User: The target is the LPS-assembly lipoprotein LptE from Gammaproteobacteria.

Target sequence: MLKRSITVLALAFLMTACGFQLRGTGTTQMALNELNFAARDALSPLGKQVKESLINNNVQVSSNAPFTLYVGAEEHSQRTASYTAGTRSAEYTLTSAATYELRSGNLPTLIQDRVEVQRTYAHNQNNVTGSGQEASLLREEMRRDLVMQIMMRLQAVTPAQLQDLKDQAQRKVQAEAEAREAAIRAQQFDEPQQSPITLP

Starting nanobody binder, numbered sequentially: QVQLQESGGGLVQAGGSLRLSCAASGSNFRLGGAGWYRQAPGKQRELVAHSTSSGGTDYADSVKGRFTISRDNAKNTVYLQMNSLKPEDTAVYYCNAFIFRRGEGATLYWGQGTQVTVSS

The predicted pose of the binder on its target:
Amino acid sequence: MLKRSITVLALAFLMTACGFQLRGTGTTQMALNELNFAARDALSPLGKQVKESLINNNVQVSSNAPFTLYVGAEEHSQRTASYTAGTRSAEYTLTSAATYELRSGNLPTLIQDRVEVQRTYAHNQNNVTGSGQEASLLREEMRRDLVMQIMMRLQAVTPAQLQDLKDQAQRKVQAEAEAREAAIRAQQFDEPQQSPITLP
Amino acid sequence: QVQLQESGGGLVQAGGSLRLSCAASGSNFRLGGAGWYRQAPGKQRELVAHSTSSGGTDYADSVKGRFTISRDNAKNTVYLQMNSLKPEDTAVYYCNAFIFRRGEGATLYWGQGTQVTVSS
Repeated sequence: MLKRSITVLALAFLMTACGFQLRGTGTTQMALNELNFAARDALSPLGKQVKESLINNNVQVSSNAPFTLYVGAEEHSQRTASYTAGTRSAEYTLTSAATYELRSGNLPTLIQDRVEVQRTYAHNQNNVTGSGQEASLLREEMRRDLVMQIMMRLQAVTPAQLQDLKDQAQRKVQAEAEAREAAIRAQQFDEPQQSPITLP
Repeated sequence: QVQLQESGGGLVQAGGSLRLSCAASGSNFRLGGAGWYRQAPGKQRELVAHSTSSGGTDYADSVKGRFTISRDNAKNTVYLQMNSLKPEDTAVYYCNAFIFRRGEGATLYWGQGTQVTVSS
């Protein structure tokens, strides 16, 4: 009786574990459901937020994953868009950007992309502290947008596209190896032959 | 800069046909794998069809036998032939494509979308 009860309980436990693992939910499930995560600065706000977003979207972050997502540094720039002398104010265009890459083992980089967000804000020379706080909050919003853009682009990668990217990378490696062989043969064919009567 | 431009959307009666085009424009690039996606109001974006760089194709079950993806690499254009259209095919259709440049990994580009409306 006890052996039969333990066997039934163990079988029920195995069935629930298998069932839990077999079903994704709808079309939102990423083909890249397990990733190694790397970043230029993994402890930066961008690095932390991308990693958190992966986890929140049911991506298993593992150092043994078959693919690596690499996220570059967050880049900031600003330019003056307009100036209104009467109000002593300037309109600035802020840009936040980051690069990311998808890598697989020793293959050439599969995906290499840059995401960019632009916003405008007004600077009032009579309220410098308020303008500085507004710019800082805007930069945070822009960072959340960068993270969202990276996630949307990763979610768009289907299993067929992922295999196609790997196949293209493997073909690139093969083509480069063949070009090296051809160059070596061409050099050997064009090398002048030394005559036995030619002496130093 | 590469840009993807969809065209060919519009209003059509059920049972009709439309041909969508997605043209990649720019310089010094090669068109890689490309796909068509659609998003109906209140729904998530879903894959409709995909064409690999080698010409392999894949389709969502809901469109198999009715839709055909094809490509013209000389024109850097991907097509979606949609036949036997149904009201449930009503959506904004987006193309995407991986673009290869010398010495770089692929970059994924999206078009801005084209509306397809199928009336009963």

All structures and outcomes here are computational predictions, not laboratory measurements.

Does G33S/T52R/F100K strengthen binding to the target?

Advisor: No, predicted binding gets far weaker. In the starting binder, the Gly33 backbone in CDR1 hydrogen-bonds to target Asp164, Thr52 in CDR2 rests against that same helix residue, and Phe100 in CDR3 lies against target Gln168. The variant has no reliable placement, and no one change can be blamed.

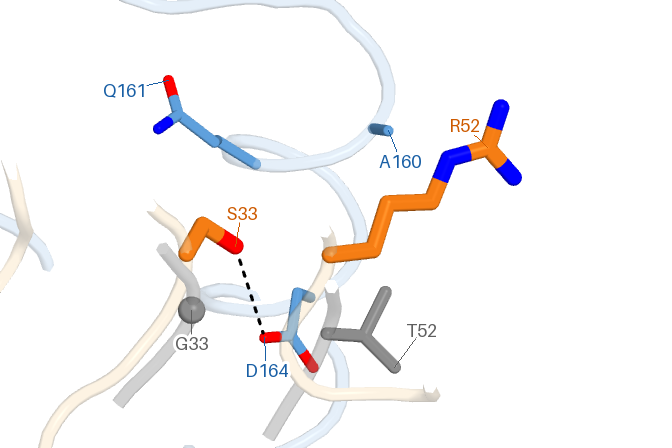
G33S and T52R near target Ala160, Gln161 and Asp164, with old side chains gray, new ones orange and target residues blue. In every panel, a dashed line is a polar contact in that particular model; only those that persist from model to model count as bonds in the text.

User: How does R30G/E104H/T107Y alter the interaction?

Advisor: The predicted interaction is greatly diminished, with no dependable bound structure. Binder Arg30 in CDR1 loses the side chain that bonds to target Gln168. In CDR3, Glu104 originally only grazes the target, while Thr107 bonds to the target's Gln112 backbone and touches Asp113. The three effects cannot be separated.

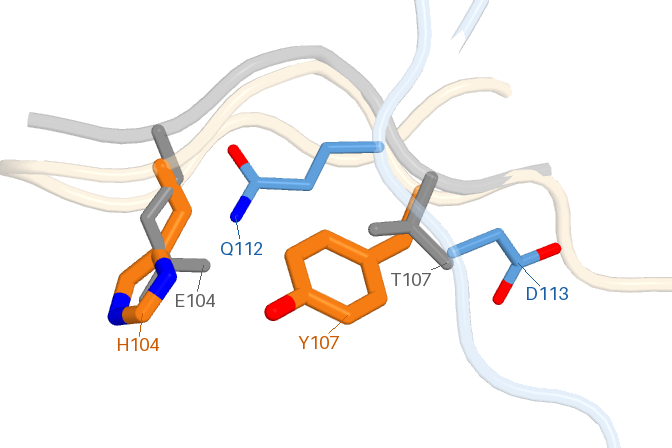
T107Y and E104H, overlaid on the earlier pose, by target Gln112 and Asp113.

User: Explain what G105D does to binding.

Advisor: It severely impairs predicted binding. The binder's Gly105 backbone in CDR3 hydrogen-bonds to Gln112 on a target strand, and with aspartate the complex becomes uncertain. This particular loop arrangement may depend on glycine's flexibility or small size.

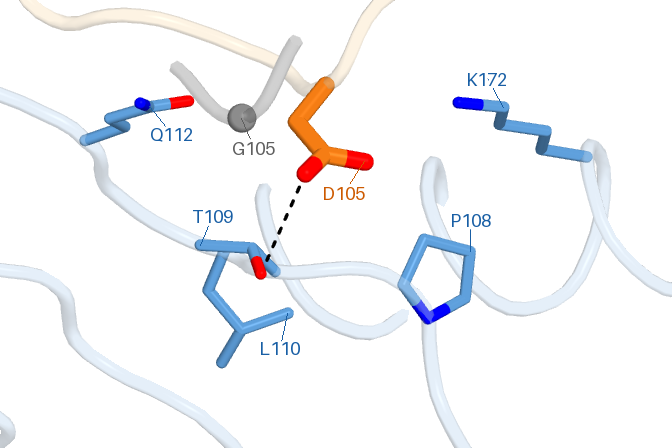
G105D near target Thr109, Leu110 and Gln112.

User: Which direction does affinity move with E104I?

Advisor: Nowhere much, by prediction. Binder Glu104 skims target Gln112 and Lys172, whereas isoleucine settles against Gln112. A hydrophobic contact with that polar residue apparently adds little, and the change is not kept.

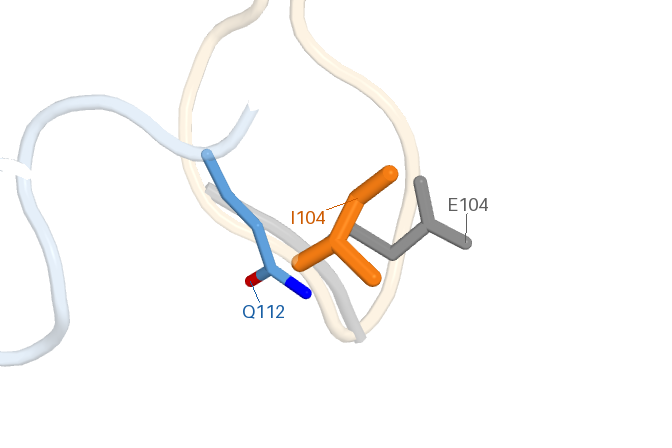
E104I beside target Gln112.

User: Does T107R strengthen binding?

Advisor: No, computed binding stays about the same. Binder Arg107 forms a salt bridge with target Asp113 but gives up threonine's hydrogen bond to the Gln112 backbone. The two may cancel, and the starting design remains the running best.

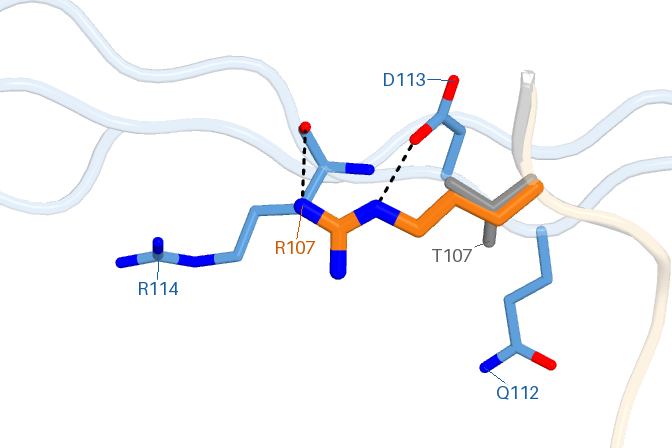
T107R by target Gln112, Asp113 and Arg114, with the old binder overlaid on the new pose.

User: How does T52R alone alter the interaction?

Advisor: The predicted interaction is enhanced, making this the running best. Although arginine is positive, it only brushes target Asp164, where threonine sat snugly. The binder shifts, so that its framework Tyr37 bonds to and rests against target Thr158, and its His50 bonds to Asp164. The bonds from binder Arg30 to Gln168 and from Tyr37 to the Ala156 backbone disappear. The benefit probably comes from this reseating.

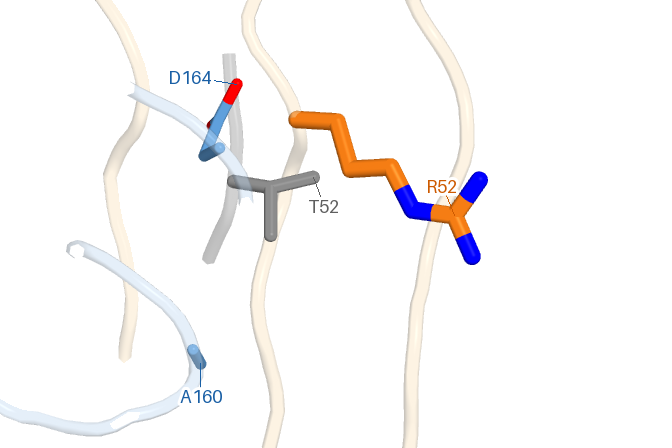
T52R near target Ala160 and Asp164.

User: What does S53F/E104A/G105D do to binding?

Advisor: It leaves predicted binding about unchanged and is not kept. Binder Phe53 in CDR2 retains the backbone bond to target Asp164 and leans on Gln168, but lacks serine's other bonds to both. Ala104 touches target Thr109 and pairs backbones with Gln112, while Asp105, like the glycine in the running best, makes only faint contact. The binder shifts, losing its Ala106 and Thr107 bonds to the strand backbone but gaining contacts with target Arg171 and Asp113. Aspartate at 105 thus seems tolerable in this different setting.

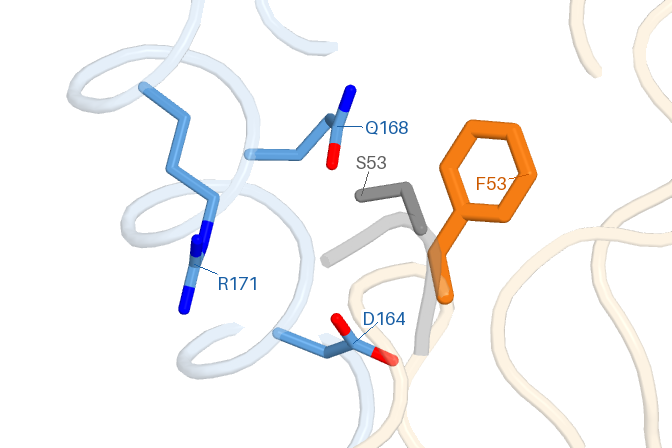
S53F near target Asp164, Gln168 and Arg171.

User: Which way does affinity move with F98W?

Advisor: Steeply downward, in the prediction. Binder Phe98 in CDR3 nestles among target Ile111, Gln161 and Leu165, between strand and helix. With tryptophan no convincing complex emerges, suggesting that the larger ring does not fit this partly hydrophobic site.

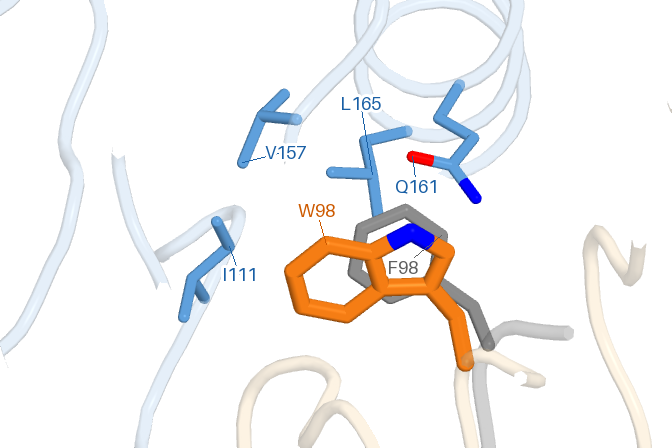
F98W among target Ile111, Val157, Gln161 and Leu165.

User: Does N28I strengthen binding?

Advisor: No, modelled binding stays about the same, so it is not adopted. Neither side chain at this CDR1 position holds a lasting contact with the target. The binder moves and its Ala106 loses a backbone bond to target Leu110, at no evident cost.

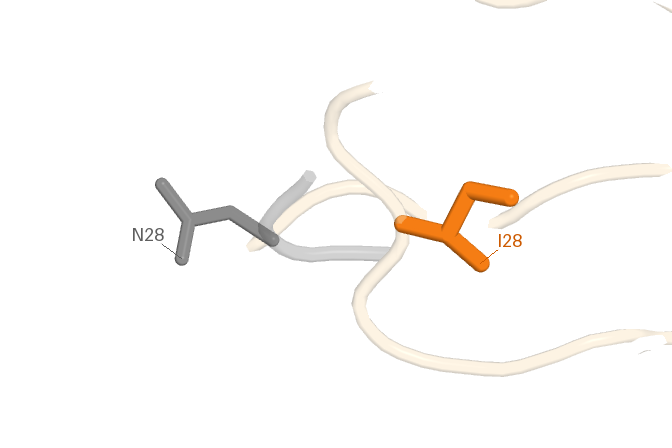
N28I, with the old binder overlaid on the new pose and no target residue close enough to show.

User: How does G33R/N96D/L108I alter the interaction?

Advisor: The computed interaction is greatly diminished, and the binder has no clear placement. In the running best, all three positions meet target Gln161: Gly33 bonds through its backbone, Asn96 in CDR3 also bonds to it, and Leu108 touches it along with Ala156 and Val157. New charges and altered shapes may disrupt this cluster, but no change is isolated.

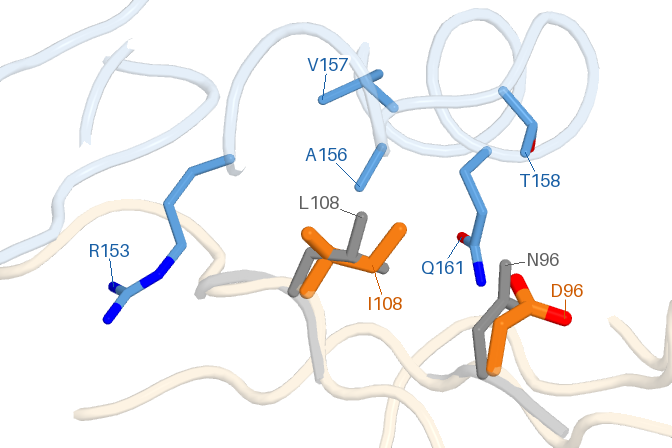
L108I and N96D, overlaid on the earlier pose, near target Ala156, Val157 and Gln161.

User: Explain what S51A/S53K/F100D does to binding.

Advisor: It badly impairs predicted binding, leaving no trustworthy complex. Binder Ser51 in CDR2 hardly reaches target Asp164, but Ser53 bonds to Asp164 and Gln168, and Phe100 lies against Gln168. Putting charges at those two helix contacts is a plausible, unconfirmed cause.

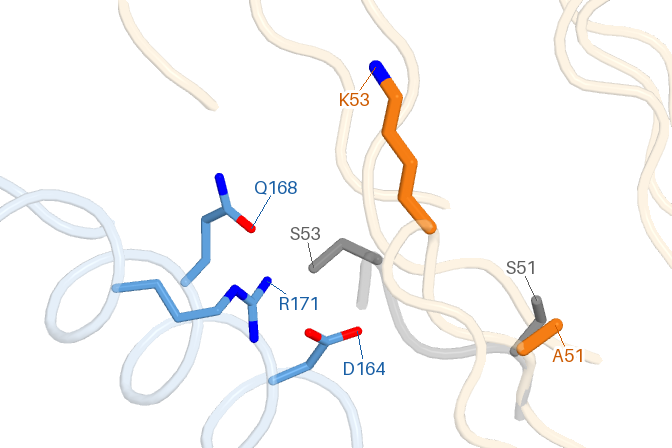
S53K and S51A, overlaid on the earlier pose, near target Asp164, Gln168 and Arg171.

User: Where does affinity go with G33S alone?

Advisor: Sharply downward, as modelled. Binder Gly33's backbone bond to target Gln161 gives way to a serine contact with Asp164, and the binder shifts. Its Tyr37 and His50 lose their bonds to Thr158 and Asp164, and contact with target Val157 passes from Leu108 to Phe98. Serine seems to unsettle the fit without supplying a replacement bond.

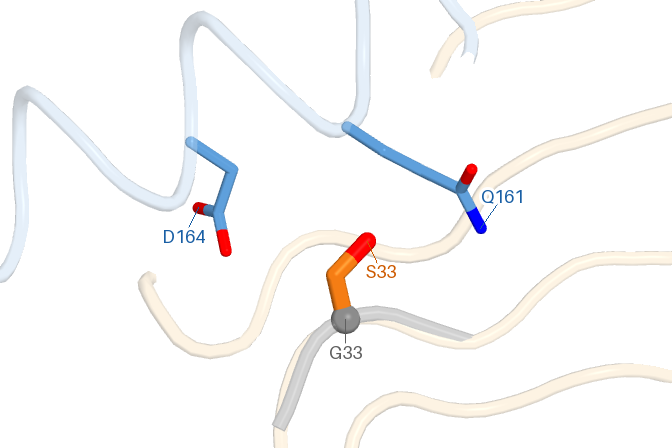
G33S near target Gln161 and Asp164, with the old binder overlaid on the new pose.

User: Does R52T/F98I/F100E strengthen binding?

Advisor: No, binding is predicted to be far weaker, with no reliable bound arrangement. The binder gives up the helpful Arg52, the Phe98 ring among target Ile111, Gln161 and Leu165, and the Phe100 ring against Gln168. Each loss could contribute.

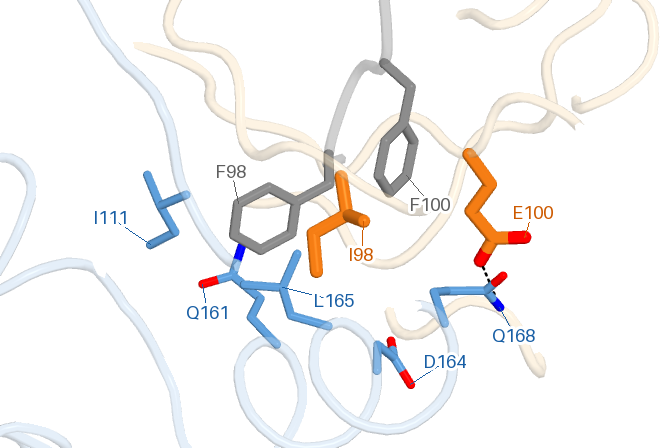
F98I and F100E near target Ile111, Gln161, Leu165 and Gln168.

User: How does S51N alter the interaction?

Advisor: It leaves the predicted interaction essentially unaltered and is not kept. Asparagine, like serine, only grazes target Asp164, so this position seems peripheral. Binder Leu108 also slips off target Ala156.

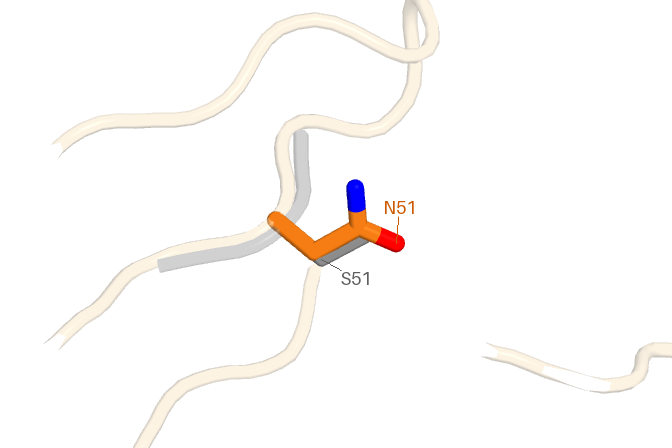
S51N, with the old binder overlaid on the new pose and no target residue near enough to draw.

User: What does S53K alone do to binding?

Advisor: It strongly impairs computed binding, and the binder's position becomes uncertain. Lysine removes the hydroxyl from a residue that bonds to target Asp164 and Gln168. Since bulky phenylalanine is tolerated in combination, the trouble may be positive charge near target Arg171.

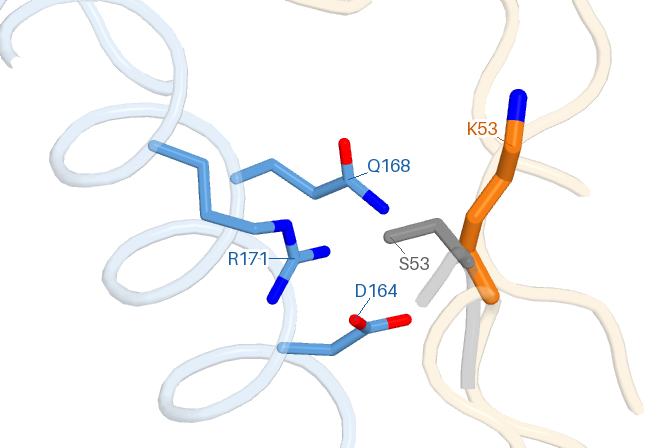
S53K near target Asp164, Gln168 and Arg171.

User: Which direction does affinity move with G33T/S53T/E104H?

Advisor: Predicted affinity stays roughly put, and the running best stands. Binder Thr33 bonds to target Asp164 in place of glycine's bond to Gln161. Thr53 keeps the Asp164 bonds but merely touches Gln168, and His104 rests on target Gln112. The binder shifts and loses the Tyr37 and His50 bonds, as with G33S. The new contacts may compensate, so size alone does not seem to explain serine's effect.

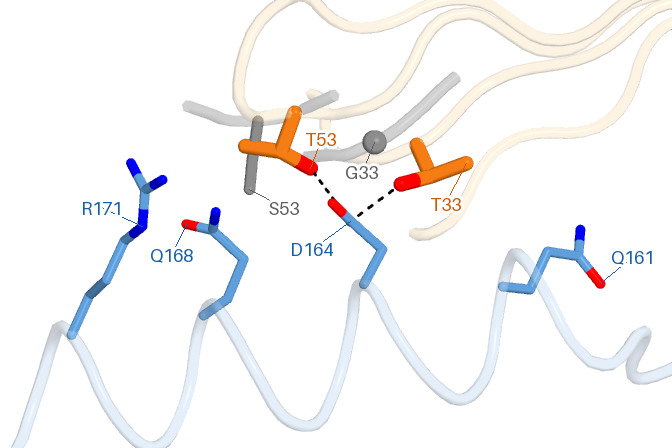
S53T and G33T near target Gln161, Asp164 and Gln168.

User: Does G35K strengthen binding?

Advisor: No, expected binding gets much weaker, and no credible complex forms. Binder Gly35 in CDR1 sits just within reach of target Gln161, where a long, charged side chain probably has too little room.

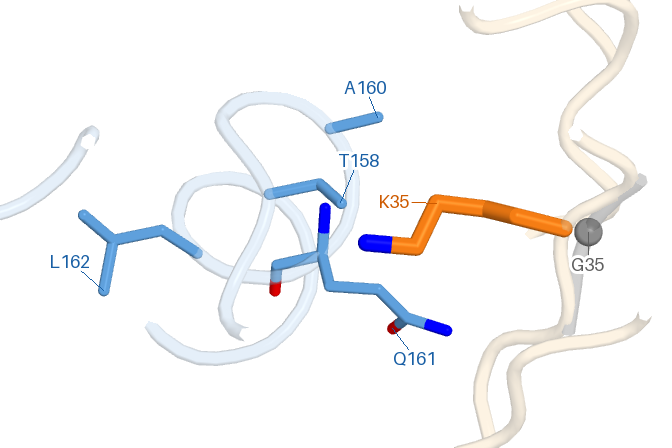
G35K, overlaid on the earlier pose, near target Thr158, Ala160 and Gln161.

User: How does N28I/A34M/E104G alter the interaction?

Advisor: The predicted interaction is enhanced, and all three changes are carried forward. Binder Ile28 stays clear of the target, Met34 in CDR1 loses alanine's faint contact with Gln161, and Gly104 skims Gln112 as glutamate does. Elsewhere, binder Phe98, Arg101 and Leu108 gain contacts with target Asp164, Gln112 and Ile111, respectively. Binder His50 and Asn96 lose a contact and a bond with Gln161, and Ser53 its bond to Gln168. The effect looks indirect, perhaps through loop shape, and no single change can be credited.

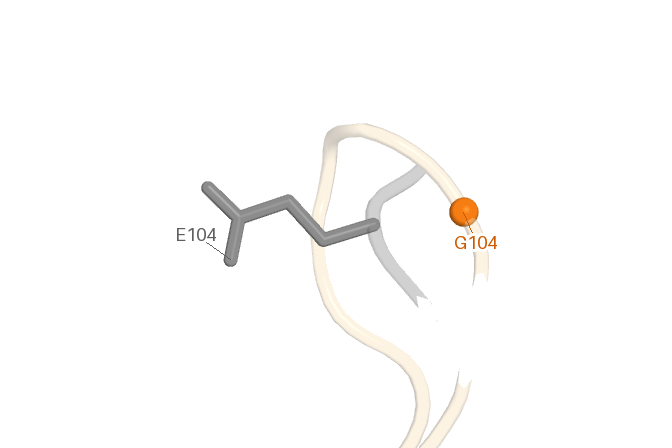
E104G, with the old binder overlaid on the new pose and no target residue in drawing range.

User: Which design is best overall?

Advisor: The one carrying N28I/A34M/T52R/E104G, predicted with a confident interface to bind far better than the start.

Final sequence: QVQLQESGGGLVQAGGSLRLSCAASGSIFRLGGMGWYRQAPGKQRELVAHSRSSGGTDYADSVKGRFTISRDNAKNTVYLQMNSLKPEDTAVYYCNAFIFRRGGGATLYWGQGTQVTVSS

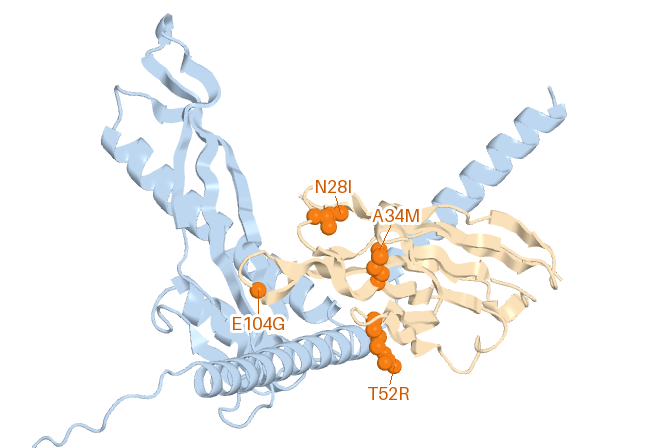
The final complex, with the target pale blue, the binder pale orange and side chains that differ from the start as orange spheres.

User: What does this target want from a binder?

Advisor: The predictions favor gripping its helix and strand together. At target Asp164, they favor hydrogen bonds from binder His50 and a small hydroxyl-bearing residue at 53, with arginine alongside at 52. Phenylalanines at binder 98 and 100 cover target Leu165, with the latter reaching Gln168, and Leu108 supplies hydrophobic contact with Ile111 and Val157. Binder residues 105 to 107 bond to the target backbone at Thr109, Leu110 and Gln112, while framework Tyr37 and Trp110 hold target Thr158 and Ala156.

The predictions disfavor tryptophan at binder 98 and lysine at 35 or 53. Glycine is the safer choice at 33 and 105, where substitutions are tolerated only in certain combinations. Positions 28, 51 and 104 appear permissive, and an added salt bridge to target Asp113 brings no predicted gain when it costs a backbone bond.